Target, a CYTH domain-containing protein from the Parcubacteria group: MKQEVEVQVIIKNPAEVERKLRKVGKFVETRKQIDKYFVLPQRDFFKKEPPVEYLRIRFEKGKNHLNYSFLHFGKNGWLRVTDEYETIIDKPEIVEEIFKKIGMVPKVTVIKIRRYFNCGNFETTLDQVNKLGNFMEIEAKRSFGSTTKTRKACLDFLRNLDIEYEMRLQMGYPRMLYRKLKKI

Starting nanobody, numbered sequentially along its chain: QVQLQESGGGLVQPGGSLRLSCAASGFTFSNYGMSWVRQAPEKGLEWVSTIESKLGDTYYKDSVKGRFTVSRDNAKNTLYLQMNSLKPEDAAQYYCARLRYFDPATLEIGESLRGQGTQVTVSS

Modelled complex:
Amino acid sequence: MKQEVEVQVIIKNPAEVERKLRKVGKFVETRKQIDKYFVLPQRDFFKKEPPVEYLRIRFEKGKNHLNYSFLHFGKNGWLRVTDEYETIIDKPEIVEEIFKKIGMVPKVTVIKIRRYFNCGNFETTLDQVNKLGNFMEIEAKRSFGSTTKTRKACLDFLRNLDIEYEMRLQMGYPRMLYRKLKKI
Amino acid sequence: QVQLQESGGGLVQPGGSLRLSCAASGFTFSNYGMSWVRQAPEKGLEWVSTIESKLGDTYYKDSVKGRFTVSRDNAKNTLYLQMNSLKPEDAAQYYCARLRYFDPATLEIGESLRGQGTQVTVSS
């Protein structure tokens, strides 16, 4: 199990944001990711608002993963930390077939182009997400004393970039896409 | 030429209703989160409400929850604030703001643009 403290924001000008990220860090790589999200037949993670669990198969050339996440929200509803259980898998299509055979229910597929930046204590990504637009994620690579202080460090890094952004109280691409598809 | 123009203010009695409008021009309105902020005499600027750009989720200052409703019409480039059950403490100059940033956990905003405002007066 790995704990993640991160902040996700909607961004308006990814080219400007990339220029600013390159001043404080280094570009690492660009990856295409296809994340297929599933729920248990008897426990639909998406029925809870906000969802506190996700299960996904990530199709990513050379780096396919199976990931289970548990989200811990703070008193005012913001995401404090995520517990992640993740392993590399060779044949994600076989894992998908197994899920179908045991009755797992597909919910959403998130397709994105992700650009990675190493910004010292932070890993930062710029994401172009099909049907949702452009986002940035800031993940702390170490603790700053507590989950609260670590989140504050992410927010300070974000504020110092001096960019236009929006946060959402219940962030997450699968939640956003699921809600978008249900309302249309 | 980037602009925000508020309208719909006026004088109402306590318990009354007003609907504020904010017309946006010169930018792609649907790409931005928008807020209402207000300023009463001898007071600082106070955040009232936010509507985000992607799914239209709304956020409110506790003192106006259940009484105020923020909405947007992206086809008309217009932001609205429906104010019901108005109280004397709601009297203020109301401003429409285009957001540079918004943090719903702390209710902090940063503005990239603000209109000239419209006056709401609540008196018997």
């Amino acid at each position: 199990m790995k704990q993640e403290v991160e902040v996700q924001v909607i961004i308006k000008n990814p080219a400007e944001v990339e220029r600013k990220l390159r001043k404080v860090g280094k570009f690492v790589e660009t990856r295409k990711q296809i994340d297929k999200y599933f729920v248990l037949p008897q426990r639909d993670f998406f029925k809870k608002e906000p969802p506190v669990e996700y299960l996904r198969i990530r199709f990513e050339k050379g780096k396919n993963h199976l990931n289970y996440s548990f989200l811990h929200f703070g008193k005012n509803g913001w995401l404090r930390v995520t517990d992640e259980y993740e392993t590399i898998i060779d044949k994600p299509e076989i894992v998908e077939e197994i899920f179908k055979k045991i009755g797992m229910v597909p919910k959403v597929t998130v397709i994105k182009i992700r650009r990675y930046f190493n910004c010292g204590n932070f890993e930062t990504t710029l994401d172009q997400v099909n049907k949702l637009g452009n986002f940035m994620e800031i993940e702390a690579k170490r603790s700053f004393g507590s989950t609260t202080k670590t989140r504050k460090a992410c927010l300070d890094f974000l504020r110092n970039l001096d960019i236009e952004y929006e946060m959402r109280l219940q962030m997450g691409y699968p939640r956003m896409l699921y809600r978008k598809l249900k309302k249309i | 030429q980037v602009q925000l123009q508020e309208s719909g203010g006026g004088l109402v009695q306590p318990g009354g209703s007003l609907r504020l409008s904010c017309a946006a021009s010169g930018f792609t309105f649907s790409n931005y989160g928008m807020s209402w902020v207000r300023q009463a005499p001898e007071k600082g600027l106070e955040w009232v409400s936010t509507i985000e750009s992607k799914l239209g989720d709304t956020y409110y200052k506790d003192s106006v929850k259940g009484r105020f409703t923020v909405s947007r019409d992206n086809a008309k480039n217009t932001l609205y604030l429906q104010m019901n059950s108005l109280k004397p403490e709601d009297a203020a100059q109301y401003y429409c703001a285009r957001l540079r940033y918004f943090d719903p956990a702390t209710l902090e905003i940063g503005e990239s643009l603000r209109g000239q405002g419209t006056q709401v007066t609540v008196s018997s």

The structures and changes in binding described here are all predictions, and none has been measured.

## Positions 101 and 102

What does Tyr101Phe/Phe102Leu do in the nanobody's CDR3?

The pair is predicted to be harmless but no help, so the starting design remains the template, the best design so far, on which the next mutant is built. Position 101 loses its packing against target Tyr165, and position 102 its backbone hydrogen bond with target Met167. The nanobody shifts and finds new contacts with target Asn76, Glu164 and Leu169, which may compensate.

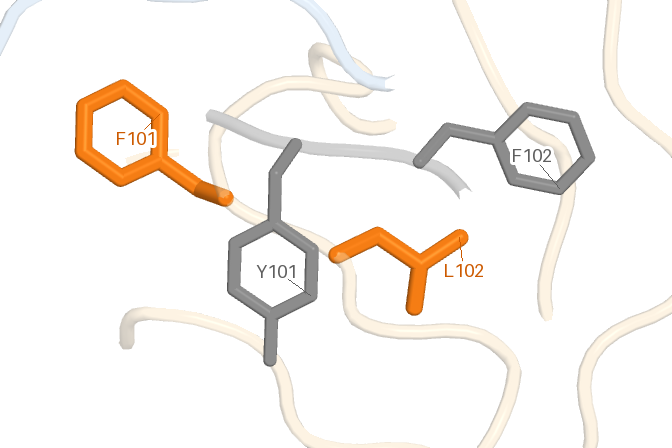
Tyr101Phe/Phe102Leu, with the old binder laid onto the new pose, old side chains gray and new ones orange; target residues, blue in other close-ups, are too distant to draw. In every panel, a dashed line is a polar contact in that particular model; the text follows the consensus of the predictions, so the two can differ.

## Position 54

How does Lys54Ile fare in CDR2?

It brings a large predicted gain, and this mutant becomes the template. The lysine lies against target Ile10 and hydrogen-bonds to the backbone of target Leu132. Isoleucine gives up that bond but nestles among the target's Ile10, Leu132, Phe135 and Met176. This hydrophobic patch probably suits a branched hydrocarbon better than a charged amine, which is costly to withdraw from water.

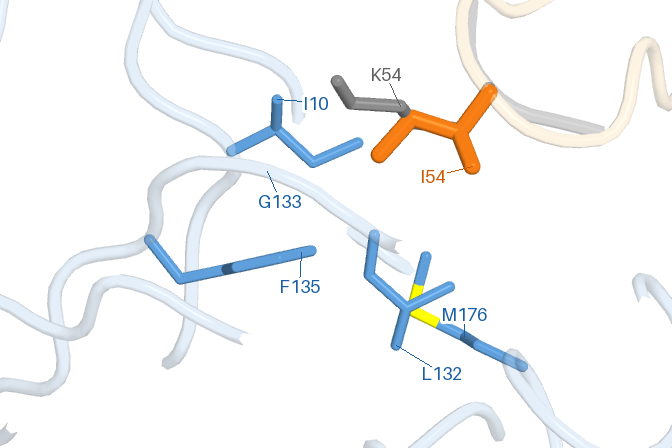
Lys54Ile with target Ile10, Leu132, Phe135 and Met176.

## Positions 31 and 33

What follows from Asn31Lys/Gly33Ala in CDR1?

The mutant comes out ahead in the prediction, and both replacements join the template. Position 31 keeps its backbone hydrogen bond to target Lys12, while Ala33 packs against target Glu166 where glycine made a backbone hydrogen bond. The added methyl may fill a small gap, but the effects of the two replacements cannot be separated.

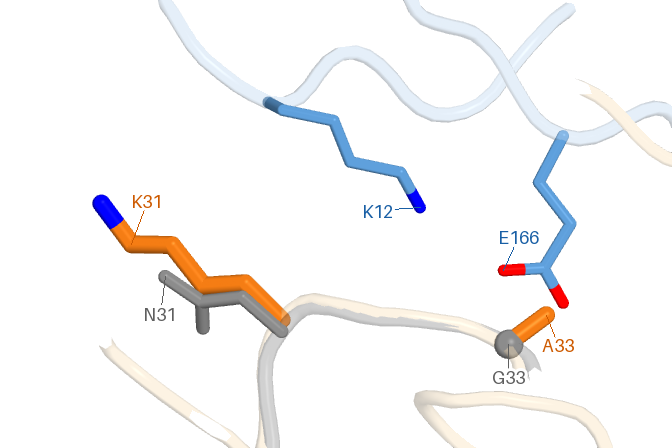
Asn31Lys/Gly33Ala with target Lys12 and Glu166.

## Positions 53 and 57

How does the calculation treat Ser53Ile/Asp57Ser in CDR2?

It strongly disfavors the pair. In the template, Ser53 hydrogen-bonds to target Glu166 through both backbone and side chain, and Asp57 forms a salt bridge with target Arg179. Removing the hydroxyl and the charge plausibly undermines both links, though the mutant yields no reliable pose to confirm this.

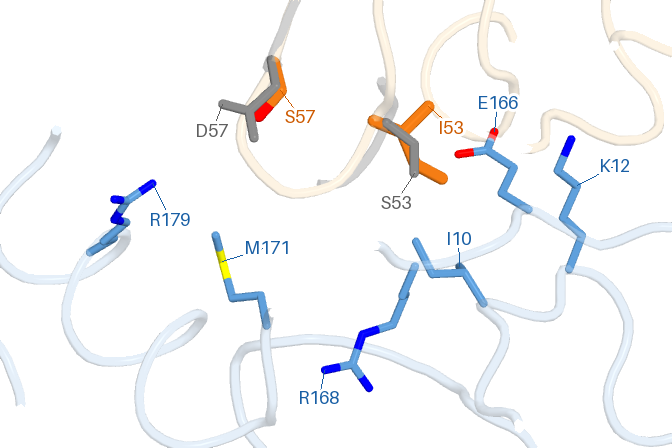
Ser53Ile/Asp57Ser with target Glu166, Arg168 and Arg179.

## Position 55

What is the effect of Leu55Tyr in CDR2?

This mutant is predicted to bind much more weakly. Leucine rests against the target's Met171 and its helical residues Met176, Arg179 and Lys180. Tyrosine keeps only Met176 of these, hydrogen-bonding to its backbone, and also touches target Arg168. The nanobody's Ile54 loses target Phe135 as well, suggesting that the long, rigid ring unsettles the loop's fit.

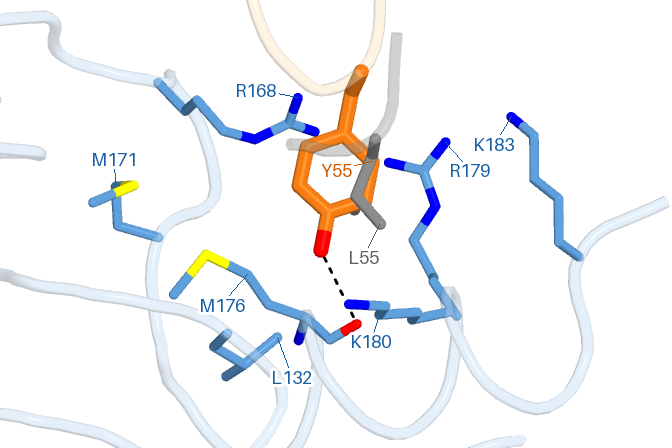
Leu55Tyr with target Arg168, Met171, Met176, Arg179 and Lys180.

## Position 104

Does Pro104Phe in CDR3 change anything?

Yes, the predicted loss is large. Proline sits against target Trp78, Met167 and Leu169. Phenylalanine exchanges Met167 for target Arg168, and the nanobody's Asp103 also parts from that methionine. The compact proline may hold the loop in a shape that matches this surface.

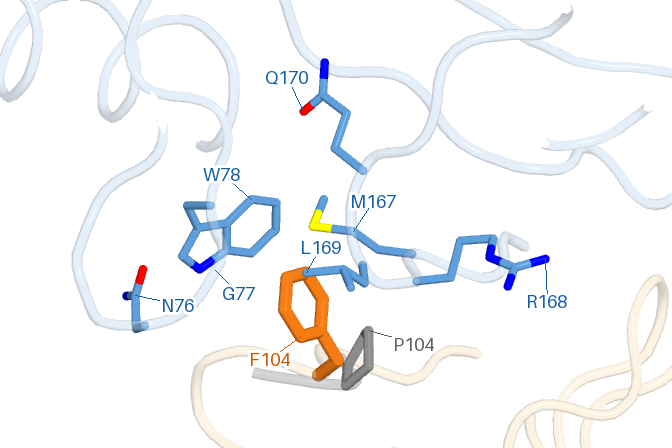
Pro104Phe with target Trp78, Met167, Arg168 and Leu169.

## Position 100

What happens with Arg100Tyr in CDR3?

The replacement is predicted to be very harmful. Arginine forms a salt bridge with target Asp162, leans on target Glu164 and pairs backbone to backbone with target Tyr165. Tyrosine hardly reaches the target, and nanobody residues 102 to 104 lose their hold on target Met167. The arginine therefore seems to anchor the loop along the target's strand.

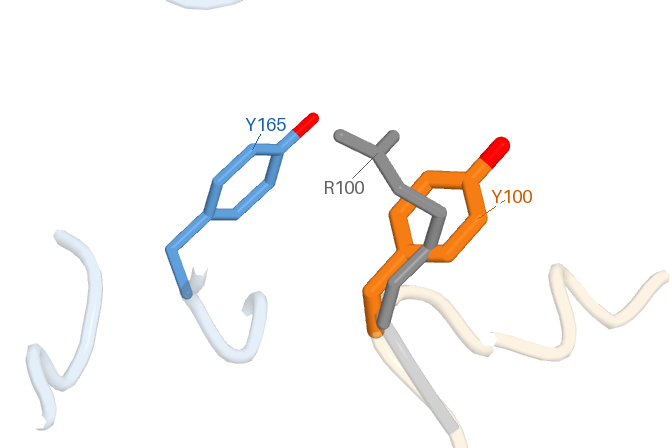
Arg100Tyr with target Tyr165, the old binder laid onto the new pose.

## Positions 32 and 57

Where does Tyr32Phe/Asp57Thr, spanning CDR1 and CDR2, stand against the template?

It comes out behind in the prediction. Phe32 still touches target Lys12 but, lacking a hydroxyl, loses the hydrogen bond to target Glu164. Neutral Thr57 cannot keep the salt bridge with target Arg179. Either missing polar link could account for the loss.

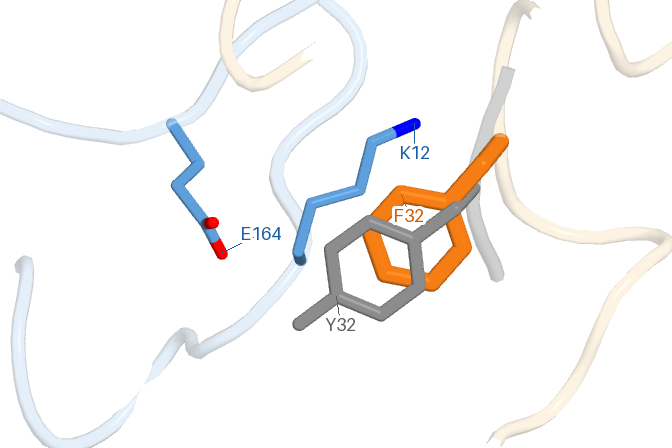
Tyr32Phe with target Lys12 and Glu164.

## Positions 53 and 100

What comes of Ser53Lys/Arg100Asn in CDR2 and CDR3?

The combination is disfavored by the calculation. Lys53 reaches the backbone of target Tyr165 but lacks serine's side-chain bond to target Glu166, while Asn100 keeps none of arginine's contacts. The nanobody shifts, and CDR1 lets go of target Lys12 and Glu164. Both replacements may contribute.

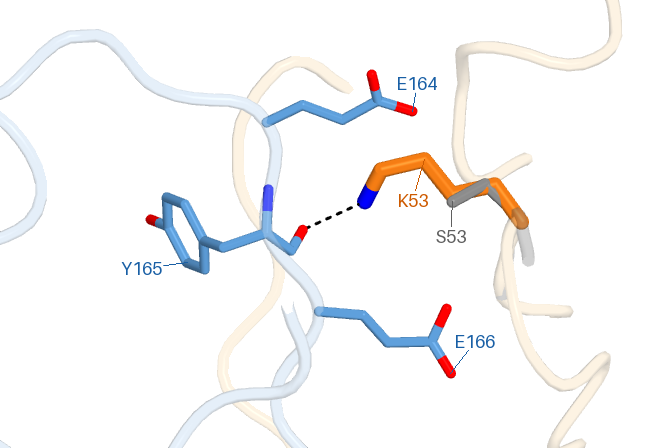
Ser53Lys with target Glu164, Tyr165 and Glu166, the old binder laid onto the new pose.

## Position 103

How does Asp103Trp in CDR3 compare?

It is a predicted loss. Aspartate lies against target Trp78 and Met167. Tryptophan keeps the former but leaves the methionine for target Leu155 and Arg159. The contacts do not clearly explain why this trade is unfavorable.

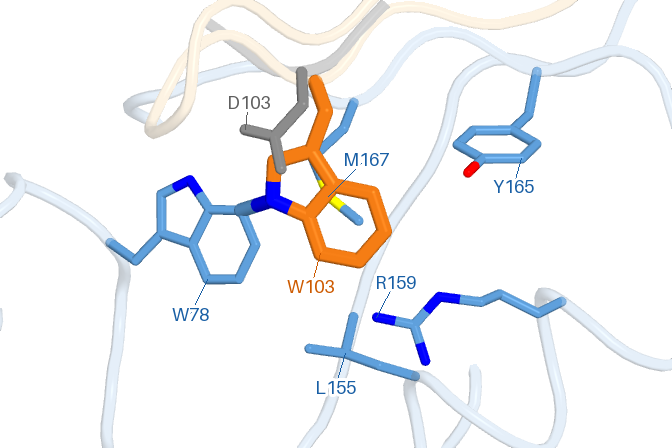
Asp103Trp with target Trp78, Leu155, Arg159 and Met167.

## Positions 55 and 103

What about Leu55Asp/Asp103Val in CDR2 and CDR3?

This mutant falls far behind in the prediction. Asp55 loses leucine's packing and only grazes target Arg168 and Arg179, despite their opposite charge. Position 103 moves from target Trp78 and Met167 to target Tyr165. Lost hydrophobic contact is a likely cause, though neither replacement is tested alone.

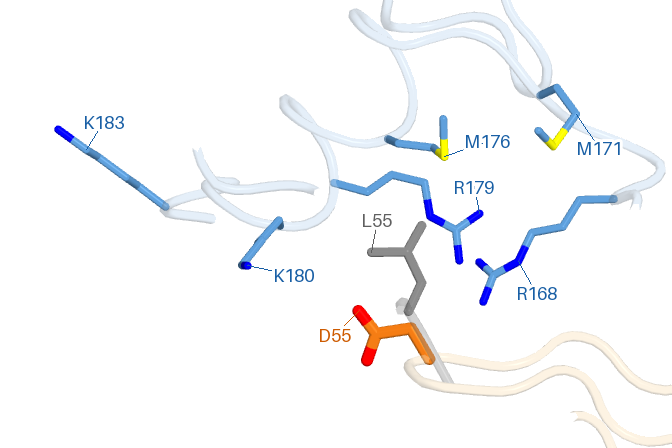
Leu55Asp with target Arg168, Met171, Met176 and Arg179.

## Positions 31 and 112

Does Lys31Leu/Ser112Asn, in CDR1 and CDR3, make a difference?

Predicted binding is essentially unchanged, and the template stays. Position 31 bonds to target Lys12 through its backbone, which probably explains why a very different side chain is tolerated. Asn112 adds a hydrogen bond to target Glu164, which serine scarcely reaches, without an evident net benefit.

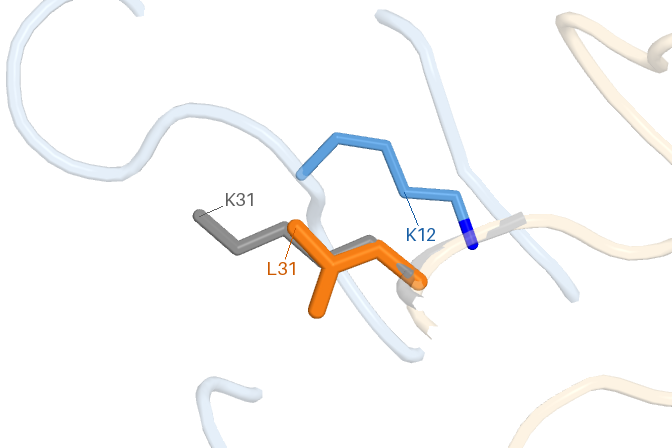
Lys31Leu with target Lys12.

## Positions 32 and 55

How does Tyr32Trp/Leu55Gln fare in CDR1 and CDR2?

Much weaker binding is predicted, with no trustworthy pose. Tryptophan lacks the tyrosine hydroxyl suited to bonding with target Glu164, and glutamine puts a polar amide where leucine meets target Met171 and Met176. Either could matter, but this is inferred from chemistry and the template alone.

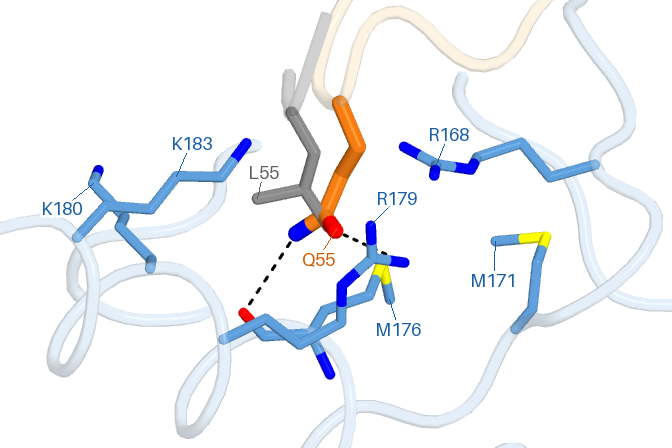
Leu55Gln with target Met171, Met176, Arg179 and Lys180.

## Position 52

What does Glu52Met do in CDR2?

It is predicted to be helpful and is carried into the template. Glutamate forms a salt bridge with target Arg168, but also sits against the like-charged target Glu166. Methionine keeps the packing on Glu166 without the charge. Relief from that repulsion appears to outweigh the lost salt bridge.

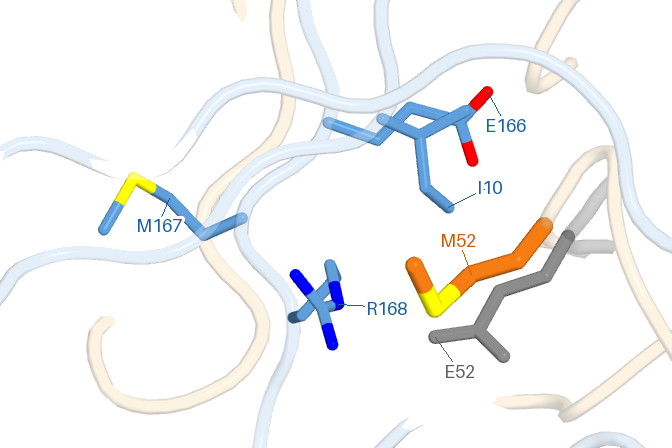
Glu52Met with target Glu166 and Arg168.

## Positions 52 and 101

What results from Met52Gly/Tyr101Ser in CDR2 and CDR3?

The calculation strongly disfavors this mutant. Gly52 all but loses contact with target Glu166, while Ser101 still touches target Tyr165 with a much smaller side chain. Nearby, the nanobody's Tyr32 and Leu55 lose target Glu164 and Met171, respectively. Shrinking both residues may leave the loops poorly supported.

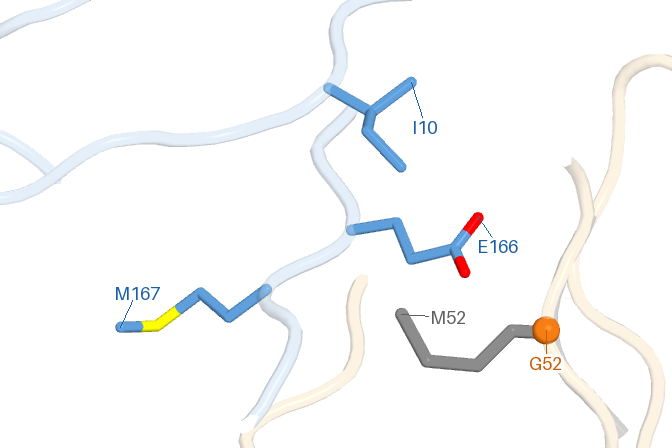
Met52Gly with target Ile10, Glu166 and Met167.

## Positions 33 and 57

How does Ala33Val/Asp57Thr, in CDR1 and CDR2, turn out?

It gives a large predicted loss, and its placement on the target is uncertain. Valine may be too bulky where alanine meets target Glu166, and threonine lacks the charge to pair with target Arg179. Asp57Thr also appears in an earlier disfavored mutant, but never alone.

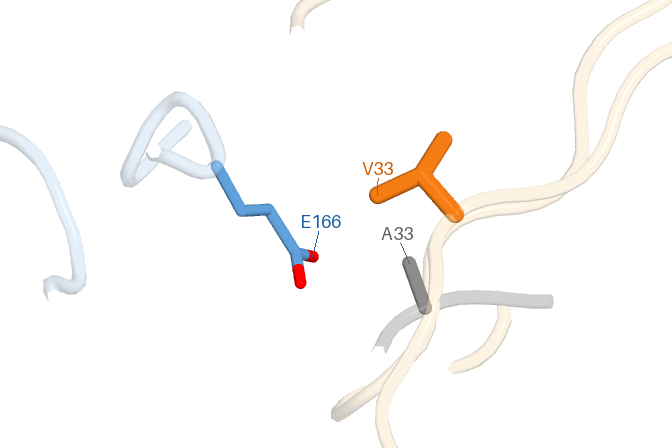
Ala33Val with target Glu166.

## Positions 31 and 52

What is the effect of Lys31Asn/Met52Arg in CDR1 and CDR2?

The mutant comes out about level in the prediction, so the template is kept. Asn31 preserves the backbone bond to target Lys12. Arg52 forms a salt bridge with target Glu166 and a hydrogen bond to the backbone of target Met167. The nanobody's Ser53 loses its backbone bond to that glutamate, perhaps offsetting these additions.

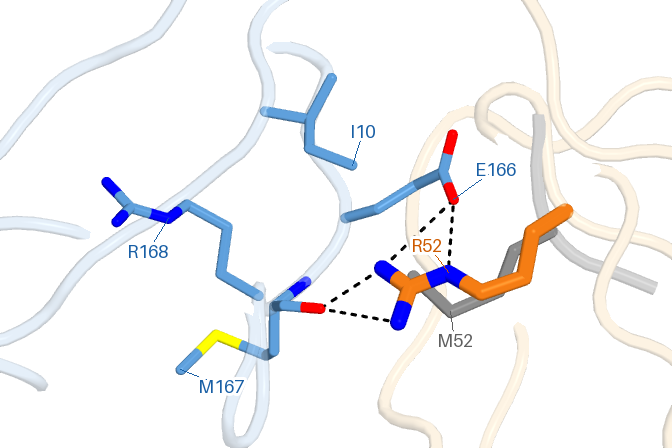
Met52Arg with target Glu166, Met167 and Arg168.

## What the target wants

Which design comes out best overall?

It is the one carrying Asn31Lys/Gly33Ala/Glu52Met/Lys54Ile, which has a confidently modelled interface and is predicted to bind much more tightly than the start.

Its sequence: QVQLQESGGGLVQPGGSLRLSCAASGFTFSKYAMSWVRQAPEKGLEWVSTIMSILGDTYYKDSVKGRFTVSRDNAKNTLYLQMNSLKPEDAAQYYCARLRYFDPATLEIGESLRGQGTQVTVSS

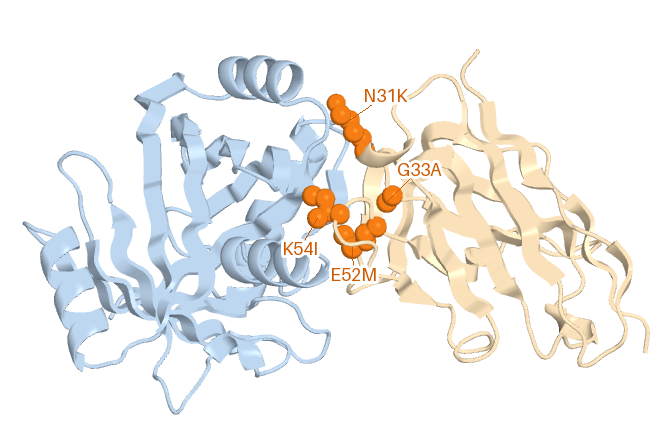
The final complex, with the target pale blue, the nanobody pale orange and side chains that differ from the start as orange spheres.

What do the predictions favor in a binder?

In CDR2, they favor aliphatic side chains on the target's hydrophobic surface: Ile54 against target Ile10 and Phe135, and Leu55 against target Met171 and the adjoining helix. Around target Glu166, they favor a small residue at nanobody position 33, a hydrogen-bonding serine at 53 and no negative charge at 52, where methionine and arginine appear comparable.

In CDR3, they favor Arg100 paired with target Asp162, backbone hydrogen bonds from Arg100 and Phe102 to the target strand at Tyr165 and Met167, and a compact Pro104. The nanobody's Tyr32 and Asp57 also seem worth keeping for their polar links to target Glu164 and Arg179, although the evidence for them, as for positions 33 and 53, comes from paired replacements. Position 31 tolerates varied side chains.

The predictions argue against lysine at nanobody position 54, tyrosine or polar residues at 55, giving up the arginine at 100, and bulky aromatic rings at 103 or 104.